The binder covers a patch on the nucleoid-associated protein FJZ97_02350, from a Chloroflexota bacterium, where a glycine-rich loop lies beside a helical surface. Leucines and a methionine make the patch greasy, with charged side chains alongside them. Every structure here, and every gain or loss in binding, is a computer's prediction and not a laboratory observation.

The target sequence: MLSQVQRMQAELAQAQADLADQTIEASAGGGAVKVVMTGTQECRSITIDPGLLQSGDTGMVQDLVLLAVNQAIRDSQLLAARRLGPLTGGLAP

The starting design, an 89-residue minibinder: SSAREEAEEVIEIIEKMENPELKKEKKEAVRLLKLLLKYGGDPKVAAFFAGALDASIYENDEEAVRVLIRRLKKAVKEAEEELKKKENQ

Co-folded model of the target and the binder:
């Protein structure tokens, strides 16, 4: 009984450690901005299409980056939920 | 120009696209893209907006479409103002 609880706790700890190394990619503006983020919401990279920069509109760049980052956060949360859901019995947070 | 022709081809693709969820946004995007070209806006900028709007509308990415339309409106207004300055010397 106690050994199964300890195994579950170890599995949860491993899943969270794994999430730190798993990534998702989100984009905005038809791929004009791409963001890579870990399952623990660490932003690893941002890629901006040179065509977007050619517009000369810094506000547009900012708005699309915000959209891509916020989508990456949502996708990262989904990744974490899928990885941790089986270990927590599938219950919503 | 090559960029202008690219923009015009993509505008036609957007105009023919069936999208009931973003029907109003599609019509507004087409209208604004045509105005940008009419007012002598940079054809490379027009091609960028057209491509980004085509992809965003196809994906039903409403937030991106709203951002792109808002910024396209500014670009159209600036192109219109520049055209008026050249006509008024």
């Amino acid at each position: 009984m106690l050994s199964q609880v300890q195994r579950m706790q170890a599995e949860l700890a491993q899943a969270q450690a794994d999430l730190a190394d798993q990534t998702i990619e989100a984009s905005a503006g038809g791929g004009a901005v791409k963001v890579v983020m870990t399952g623990t919401q660490e932003c690893r990279s941002i890629t901006i299409d040179p065509g977007l920069l050619q517009s000369g509109d810094t506000g547009m760049v900012q708005d699309l980056v915000l959209l891509a980052v916020n989508q990456a956060i949502r996708d990262s949360q989904l990744l974490a939920a899928r990885r941790l859901g089986p270990l927590t019995g599938g219950l919503a947070p | 120009s090559s960029a202008r022709e690219e923009a015009e081809e993509v505008i036609e693709i957007i105009e023919k696209m069936e999208n009931p969820e973003l029907k109003k946004e599609k019509k507004e995007a087409v209208r604004l893209l045509k105005l940008l070209l009419k007012y002598g806006g940079d054809p490379k900028v027009a091609a960028f907006f057209a491509g980004a709007l085509d992809a965003s509308i196809y994906e039903n990415d409403e937030e991106a479409v709203r951002v792109l339309i808002r910024r396209l409106k500014k670009a159209v207004k600036e192109a219109e103002e520049e055209l008026k300055k050249k006509e008024n010397q």

The binder presents its third and fourth helices. From the third, Phe48 and Phe49 meet the target's Met60, while Ala55 and Ser56 sit against its loop at Gly30. From the fourth, Val67 rests on the target's Leu64 and Leu67, and Glu63, Arg70 and Arg71 form salt bridges. Each candidate is compared with the baseline, the highest-ranked design up to that point. Changes are always to the binder.

## Candidate 1: Ser56Leu

With Ser56Leu, predicted affinity falls sharply. Ser56, on the third helix, hydrogen bonds to the backbone of the target's Gly30. Leucine has no hydroxyl and needs more room, which probably suits the loop poorly, and the model no longer places the binder reliably.

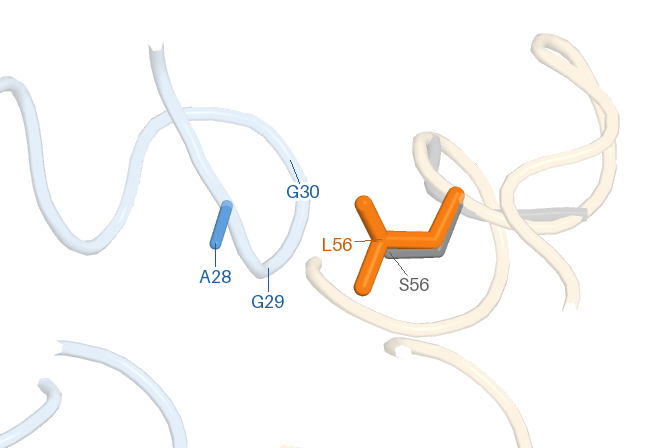
Ser56Leu laid onto the baseline pose near target Gly29 and Gly30, with the old side chain gray, the new one orange and target residues blue. Throughout, dashed lines are the polar contacts of just the one model drawn; the text counts only contacts that most of the models share.

## Candidate 2: Val45Ser

Val45Ser ranks lower. This third-helix valine only brushes the target's Gln54 and Ser55, yet with serine the binding arrangement becomes uncertain. Such light contacts don't explain the loss, though valine may help support the binder's own fold.

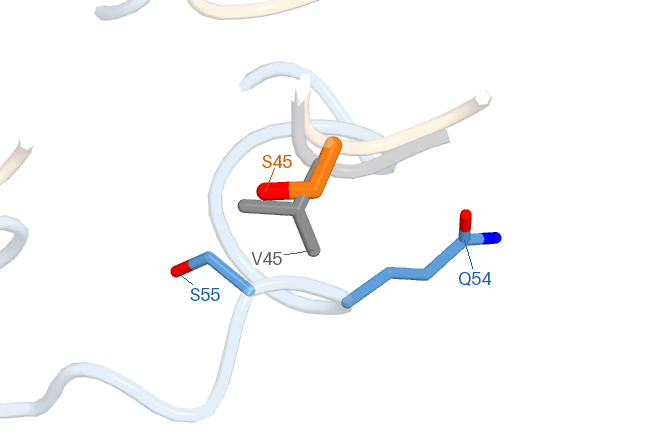
Val45Ser beside target Gln54 and Ser55.

## Candidate 3: Leu68Glu

Leu68Glu is expected to be a much weaker binder. Leu68, on the fourth helix, grazes the target's Gly29, Met60 and Leu64, and the variant has no dependable pose. Glutamate likely pays heavily for bringing a charge into these nonpolar surroundings.

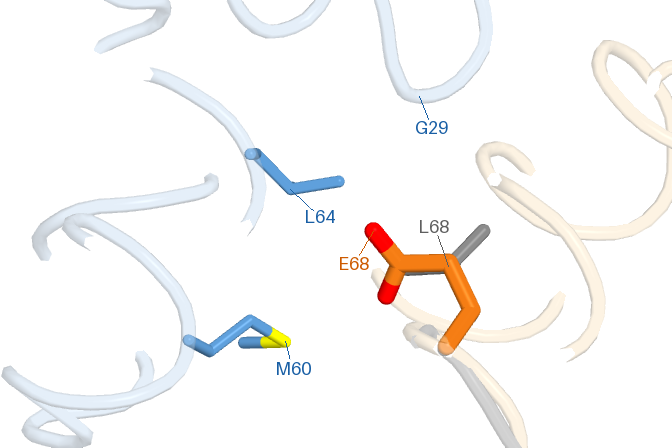
Leu68Glu overlaid on the baseline pose, with target Gly29, Met60 and Leu64.

## Candidate 4: Ala64Val

Ala64Val ranks far worse. Ala64 sits on the fourth helix, just reaching the target's Gly29 and Leu67. Valine adds only two methyl groups, but the model loses confidence in the complex, suggesting too little space for a branched side chain.

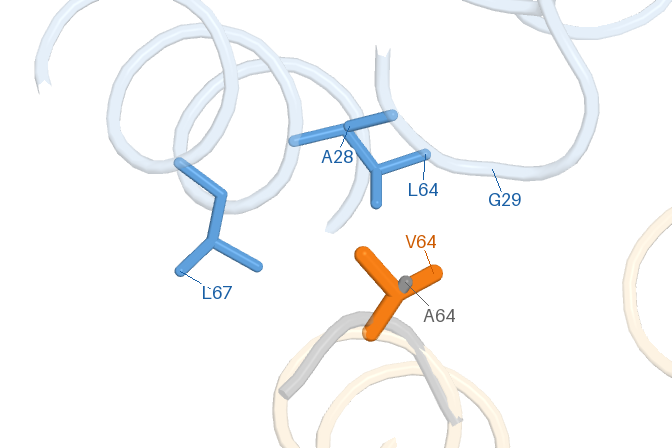
Ala64Val near target Gly29, Leu64 and Leu67.

## Candidate 5: Glu63Thr

Predicted affinity falls steeply with Glu63Thr. The fourth helix's Glu63 lies against the target's Leu67 and forms a salt bridge with its Arg74. Threonine is shorter and uncharged, so it probably does neither job well, and no clear binding mode emerges.

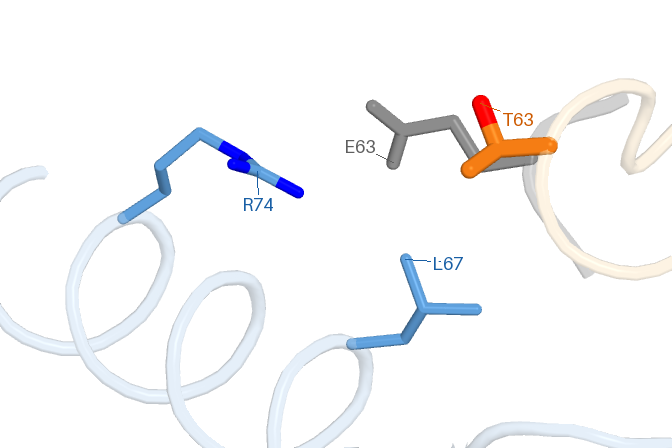
Glu63Thr with target Leu67 and Arg74.

## Candidate 6: Lys44Glu/Ser56Leu/Arg70Glu

Lys44Glu/Ser56Leu/Arg70Glu ranks far lower, and its placement is unreliable. In the baseline, Lys44 skims the target's Gln54, Ser56 bonds to its Gly30, and Arg70 pairs with its Asp63. Glu70 would put acid against acid, but Ser56Leu was already very costly alone, so the effect of the charge reversals is unknown.

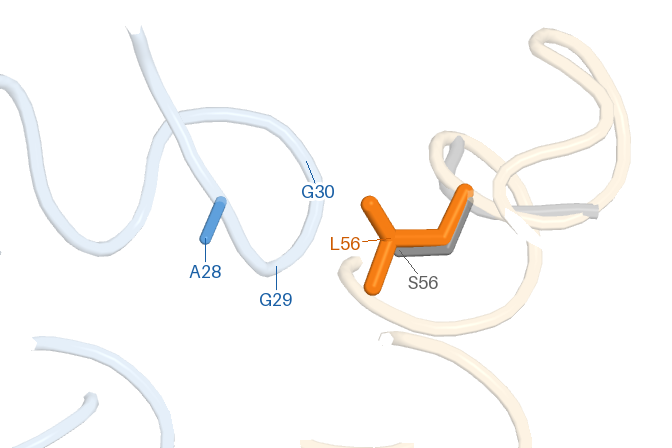
Ser56Leu from this candidate, superimposed on the baseline pose by target Ala28, Gly29 and Gly30.

## Candidate 7: Phe48Leu

Phe48Leu is expected to bind far more weakly. The ring of Phe48 spreads across the target's Ala32, Gly51, Leu52 and Met60, and with leucine the model cannot settle on a pose. Being hydrophobic is apparently not enough: this surface seems to need the ring's breadth.

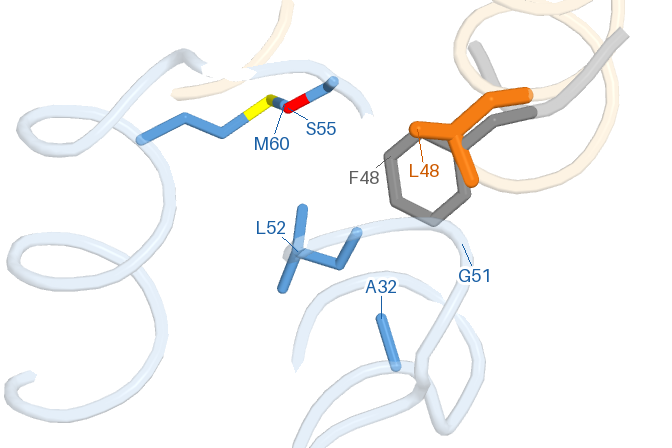
Phe48Leu among target Ala32, Gly51, Leu52 and Met60.

## Candidate 8: Ala55Gly

With Ala55Gly, predicted affinity rises. The third helix's Ala55 presses on the target's Gly30, whereas glycine makes only faint contact. Glycine usually destabilizes a helix, but removing the methyl group may let the target's loop fit more comfortably. Gly55 joins the baseline.

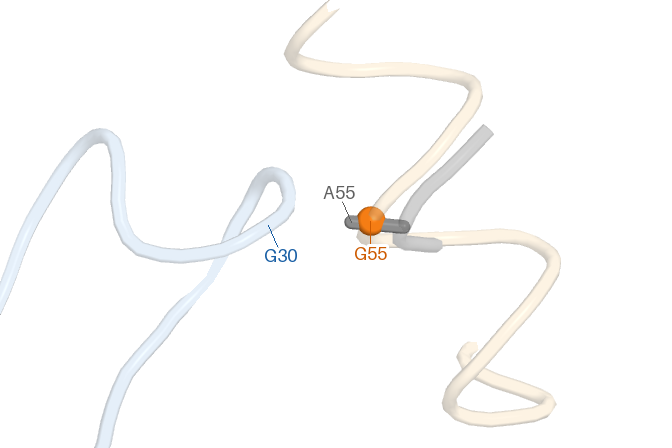
Ala55Gly next to target Gly30.

## Candidate 9: Asp61Ser

Asp61Ser ranks much worse. Asp61, in the loop joining the binder's two contact helices, lightly touches the target's Ser27, Ala28 and Gly29, while serine makes no lasting contact. That hardly accounts for so large a drop. Aspartate often caps the start of a helix, so it may be holding the binder's local shape.

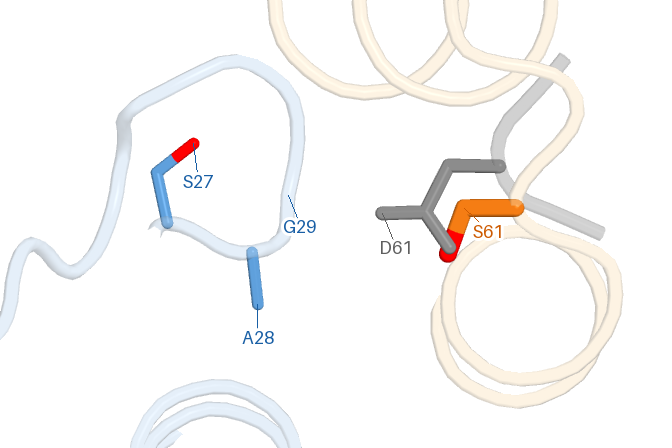
Asp61Ser alongside target Ser27, Ala28 and Gly29.

## Candidate 10: Arg71Tyr

Arg71Tyr is expected to be a much stronger binder. In the current baseline, this fourth-helix arginine forms a salt bridge with the target's Asp57 and lies over Gly59 and Met60. Tyrosine covers all of these plus Asp63, and hydrogen bonds to Asp63 and the backbone of Gly59. Meanwhile, the binder's Lys74 takes over the salt bridge to Asp57.

A ring with a polar tip seems well matched to this mix of greasy and acidic surface. Tyr71 is carried forward with Gly55.

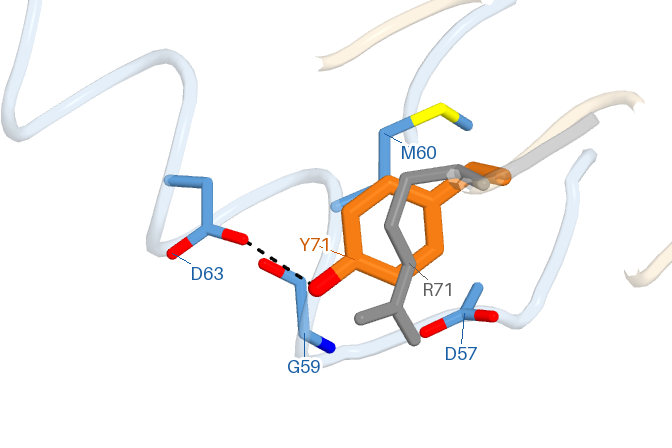
Arg71Tyr with target Asp57, Gly59, Met60 and Asp63.

## Candidate 11: Gly55Asn/Val67Tyr/Arg70Asp

For Gly55Asn/Val67Tyr/Arg70Asp, predicted affinity falls a long way, and the pose is in doubt. Asn55 adds bulk by the target's Gly30. Tyr67 puts a large ring where valine nestled against the target's Asp63, Leu64 and Leu67. Asp70 replaces a salt bridge to Asp63 with likely repulsion. Any of these could be responsible.

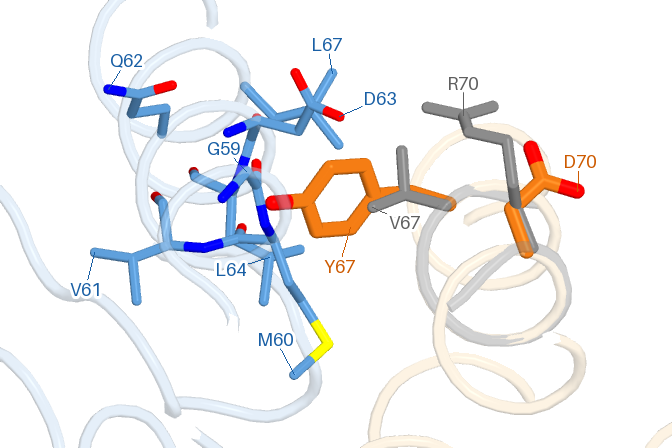
Val67Tyr and Arg70Asp placed on the baseline pose, near target Asp63, Leu64 and Leu67.

## Candidate 12: Glu12Lys

Glu12Lys ranks about level with the baseline. Position 12 is on the first helix, where neither side chain keeps contact with the target, so the charge reversal probably goes unfelt at the interface. The baseline stays as it is.

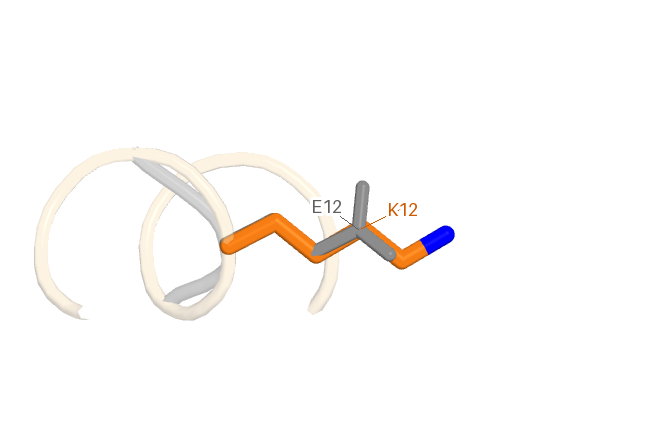
Glu12Lys, with no target residue close enough to show.

## Candidate 13: Ala52Gln

Ala52Gln ranks far lower. The third helix's Ala52 just meets the target's Gly29 and Gly30. Glutamine lies against Gly29 and Ala32 and gains a hydrogen bond to the Ala32 backbone, but the binder's Phe48 loses its hold on Ala32 and Met60. The longer side chain appears to win its own contacts at the expense of more valuable ones.

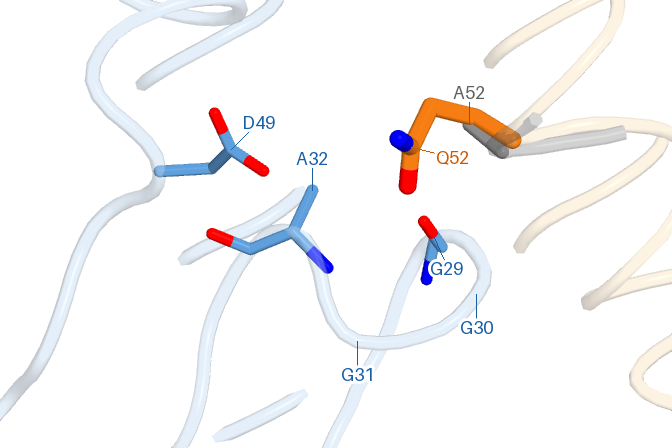
Ala52Gln by target Gly29, Gly30 and Ala32.

## Candidate 14: Glu87Gly

Predicted affinity is essentially unchanged by Glu87Gly. The position lies at the far end of the fourth helix, with no persistent target contact before or after. Helix ends often fray anyway, which may be why glycine is tolerated. The change is not adopted here.

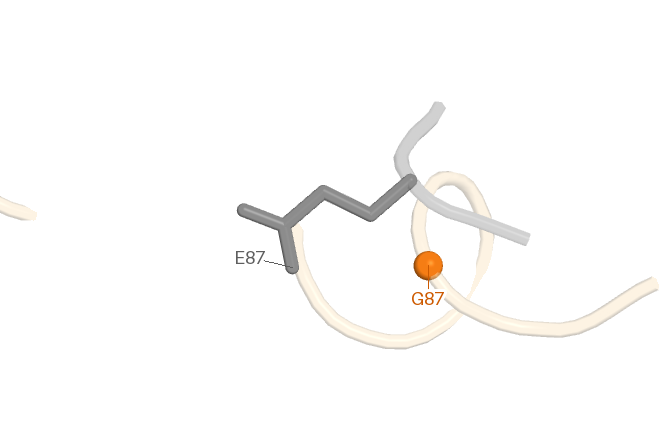
Glu87Gly, with no target residue near enough to draw.

## Candidate 15: Phe49Ile

Phe49Ile is expected to be a far weaker binder. Phe49 leans from the third helix onto the target's Met60, and isoleucine leaves the docking uncertain. Methionine sits well against aromatic rings, and a shorter, branched side chain probably cannot reproduce that fit.

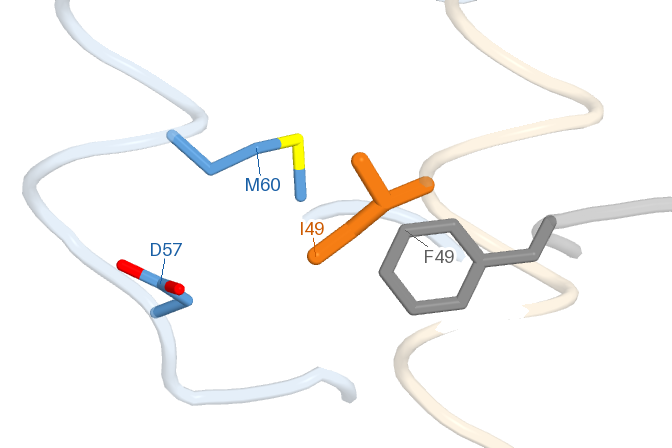
Phe49Ile near target Asp57 and Met60.

## Candidate 16: Phe48Tyr/Phe49Tyr/Ala52Asn

Phe48Tyr/Phe49Tyr/Ala52Asn ranks much worse, with no trustworthy pose. Both rings that met the target's Met60 gain hydroxyls, which may be hard to bury, while Asn52 could crowd the loop at Gly29 and Gly30. Because the changes come together, this does not show whether either tyrosine would be tolerated alone.

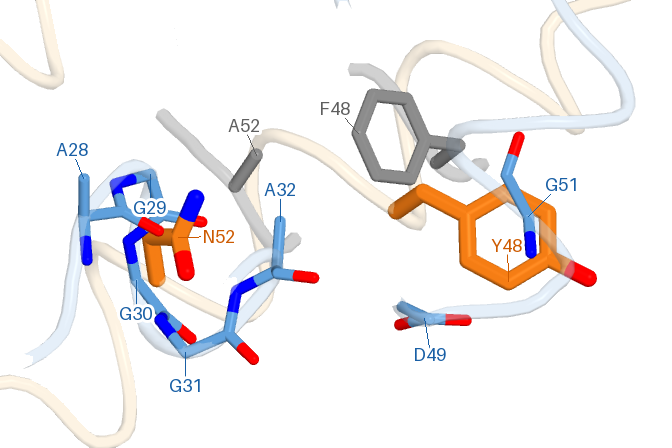
Phe48Tyr and Ala52Asn overlaid on the baseline pose, with target Gly29, Gly30, Ala32 and Gly51.

## Candidate 17: Ser56Ala

With Ser56Ala, predicted affinity falls. Alanine stays in slight contact with the target's Gly30 but cannot make serine's hydrogen bond to its backbone. Taken with the steeper drop for leucine, this suggests that the hydroxyl is useful and that extra bulk carries a further cost.

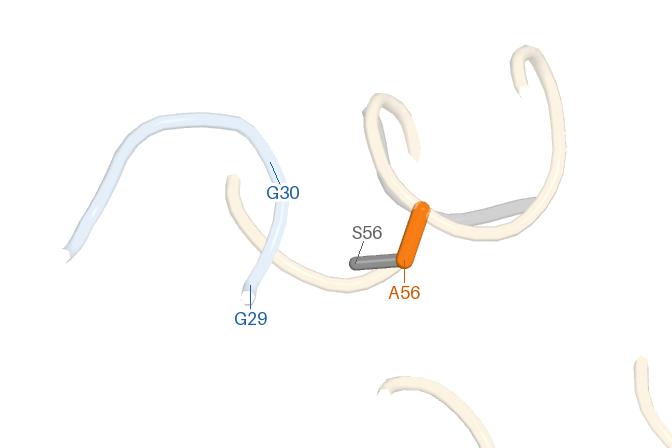
Ser56Ala beside target Gly29 and Gly30.

## Candidate 18: Lys44His/Phe48Gln/Ala52Leu

Lys44His/Phe48Gln/Ala52Leu is expected to bind much more weakly, and the model cannot position it with confidence. Lys44 has no stable target contact in this baseline. Gln48 removes the ring that covered the target's Leu52 and Met60, and Leu52 on the binder adds bulk beside the target's loop. Both echo earlier losses, though their shares cannot be separated.

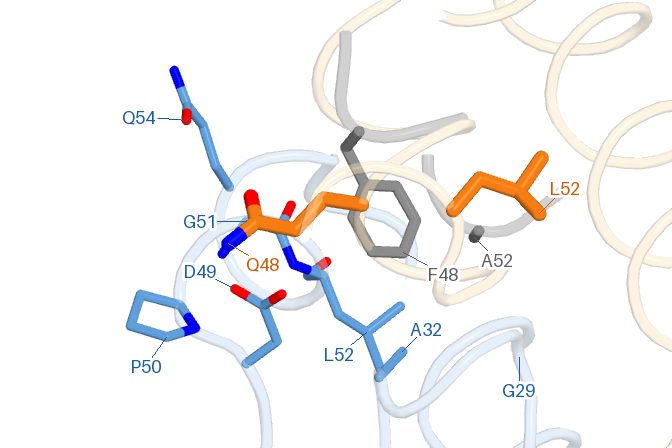
Phe48Gln and Ala52Leu superimposed on the baseline pose, near target Gly29, Ala32, Gly51 and Leu52.

## Candidate 19: Glu12Lys/Ala64Ser/Glu87Gly

Glu12Lys/Ala64Ser/Glu87Gly ranks higher. Where Ala64 only grazed the target's Gly29 and Leu67, serine hydrogen bonds to the Gly29 backbone. Lys12 and Gly87 make no sustained target contact and were each neutral alone, so Ser64 is the likely source of the gain, although it was not tried by itself. Unlike valine, serine stays small and gives the backbone a polar partner. All three changes enter the baseline.

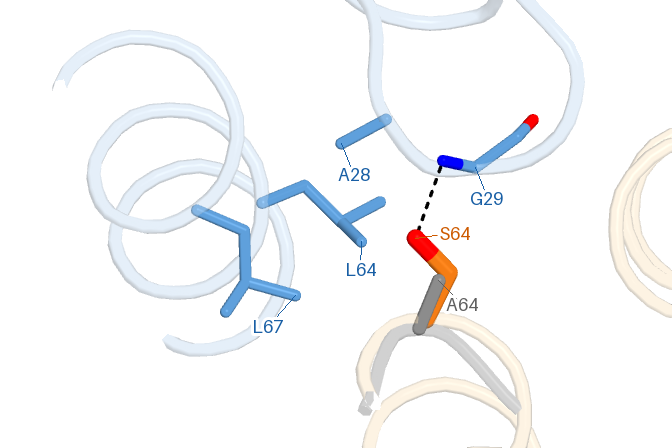
Ala64Ser near target Ala28, Gly29, Leu64 and Leu67.

## The resulting design

The best design overall is candidate 19, which carries Glu12Lys/Ala55Gly/Ala64Ser/Arg71Tyr/Glu87Gly. It ranks far better than the start, and its interface is predicted with confidence.

Its sequence: SSAREEAEEVIKIIEKMENPELKKEKKEAVRLLKLLLKYGGDPKVAAFFAGALDGSIYENDEESVRVLIRYLKKAVKEAEEELKKKGNQ

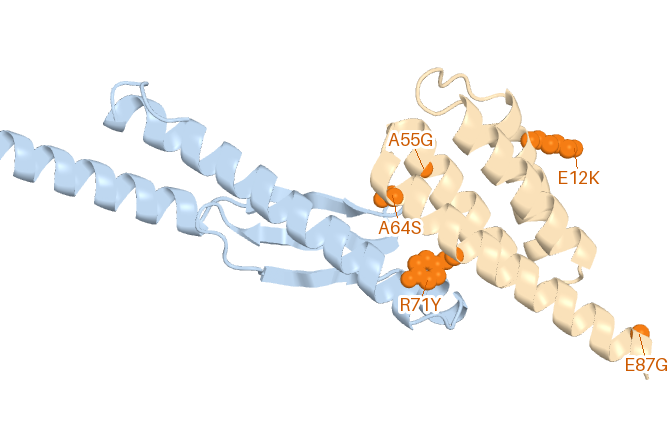
The whole final complex, with the target pale blue, the binder pale orange and side chains that differ from the start as orange spheres.

## What this target wants

Against the target's glycine-rich loop, the predictions favor small binder residues: alanine at 52, glycine at 55, and serines at 56 and 64 that hydrogen bond to the backbone of Gly30 and Gly29. With no side chains on those glycines, their backbone is what a binder can grip. Larger substitutions at 52, 56 and 64 rank far lower, even one that adds a hydrogen bond.

Around the target's Met60, the predictions favor aromatic rings. Phe48 and Phe49 each far outrank the aliphatic replacement tried, and Tyr71 combines surface coverage with hydrogen bonds. The binder's Val67 and Leu68 supply nonpolar contact near the target's Leu64, and a negative charge at 68 is best avoided.

The favored design also matches charges, pairing the binder's Glu63, Arg70 and Lys74 with the target's Arg74, Asp63 and Asp57, though only Glu63 was changed on its own. Positions 12 and 87 look permissive, but light contact does not make a position free to change: the predictions favor keeping the binder's Val45 and Asp61 over serine at either site.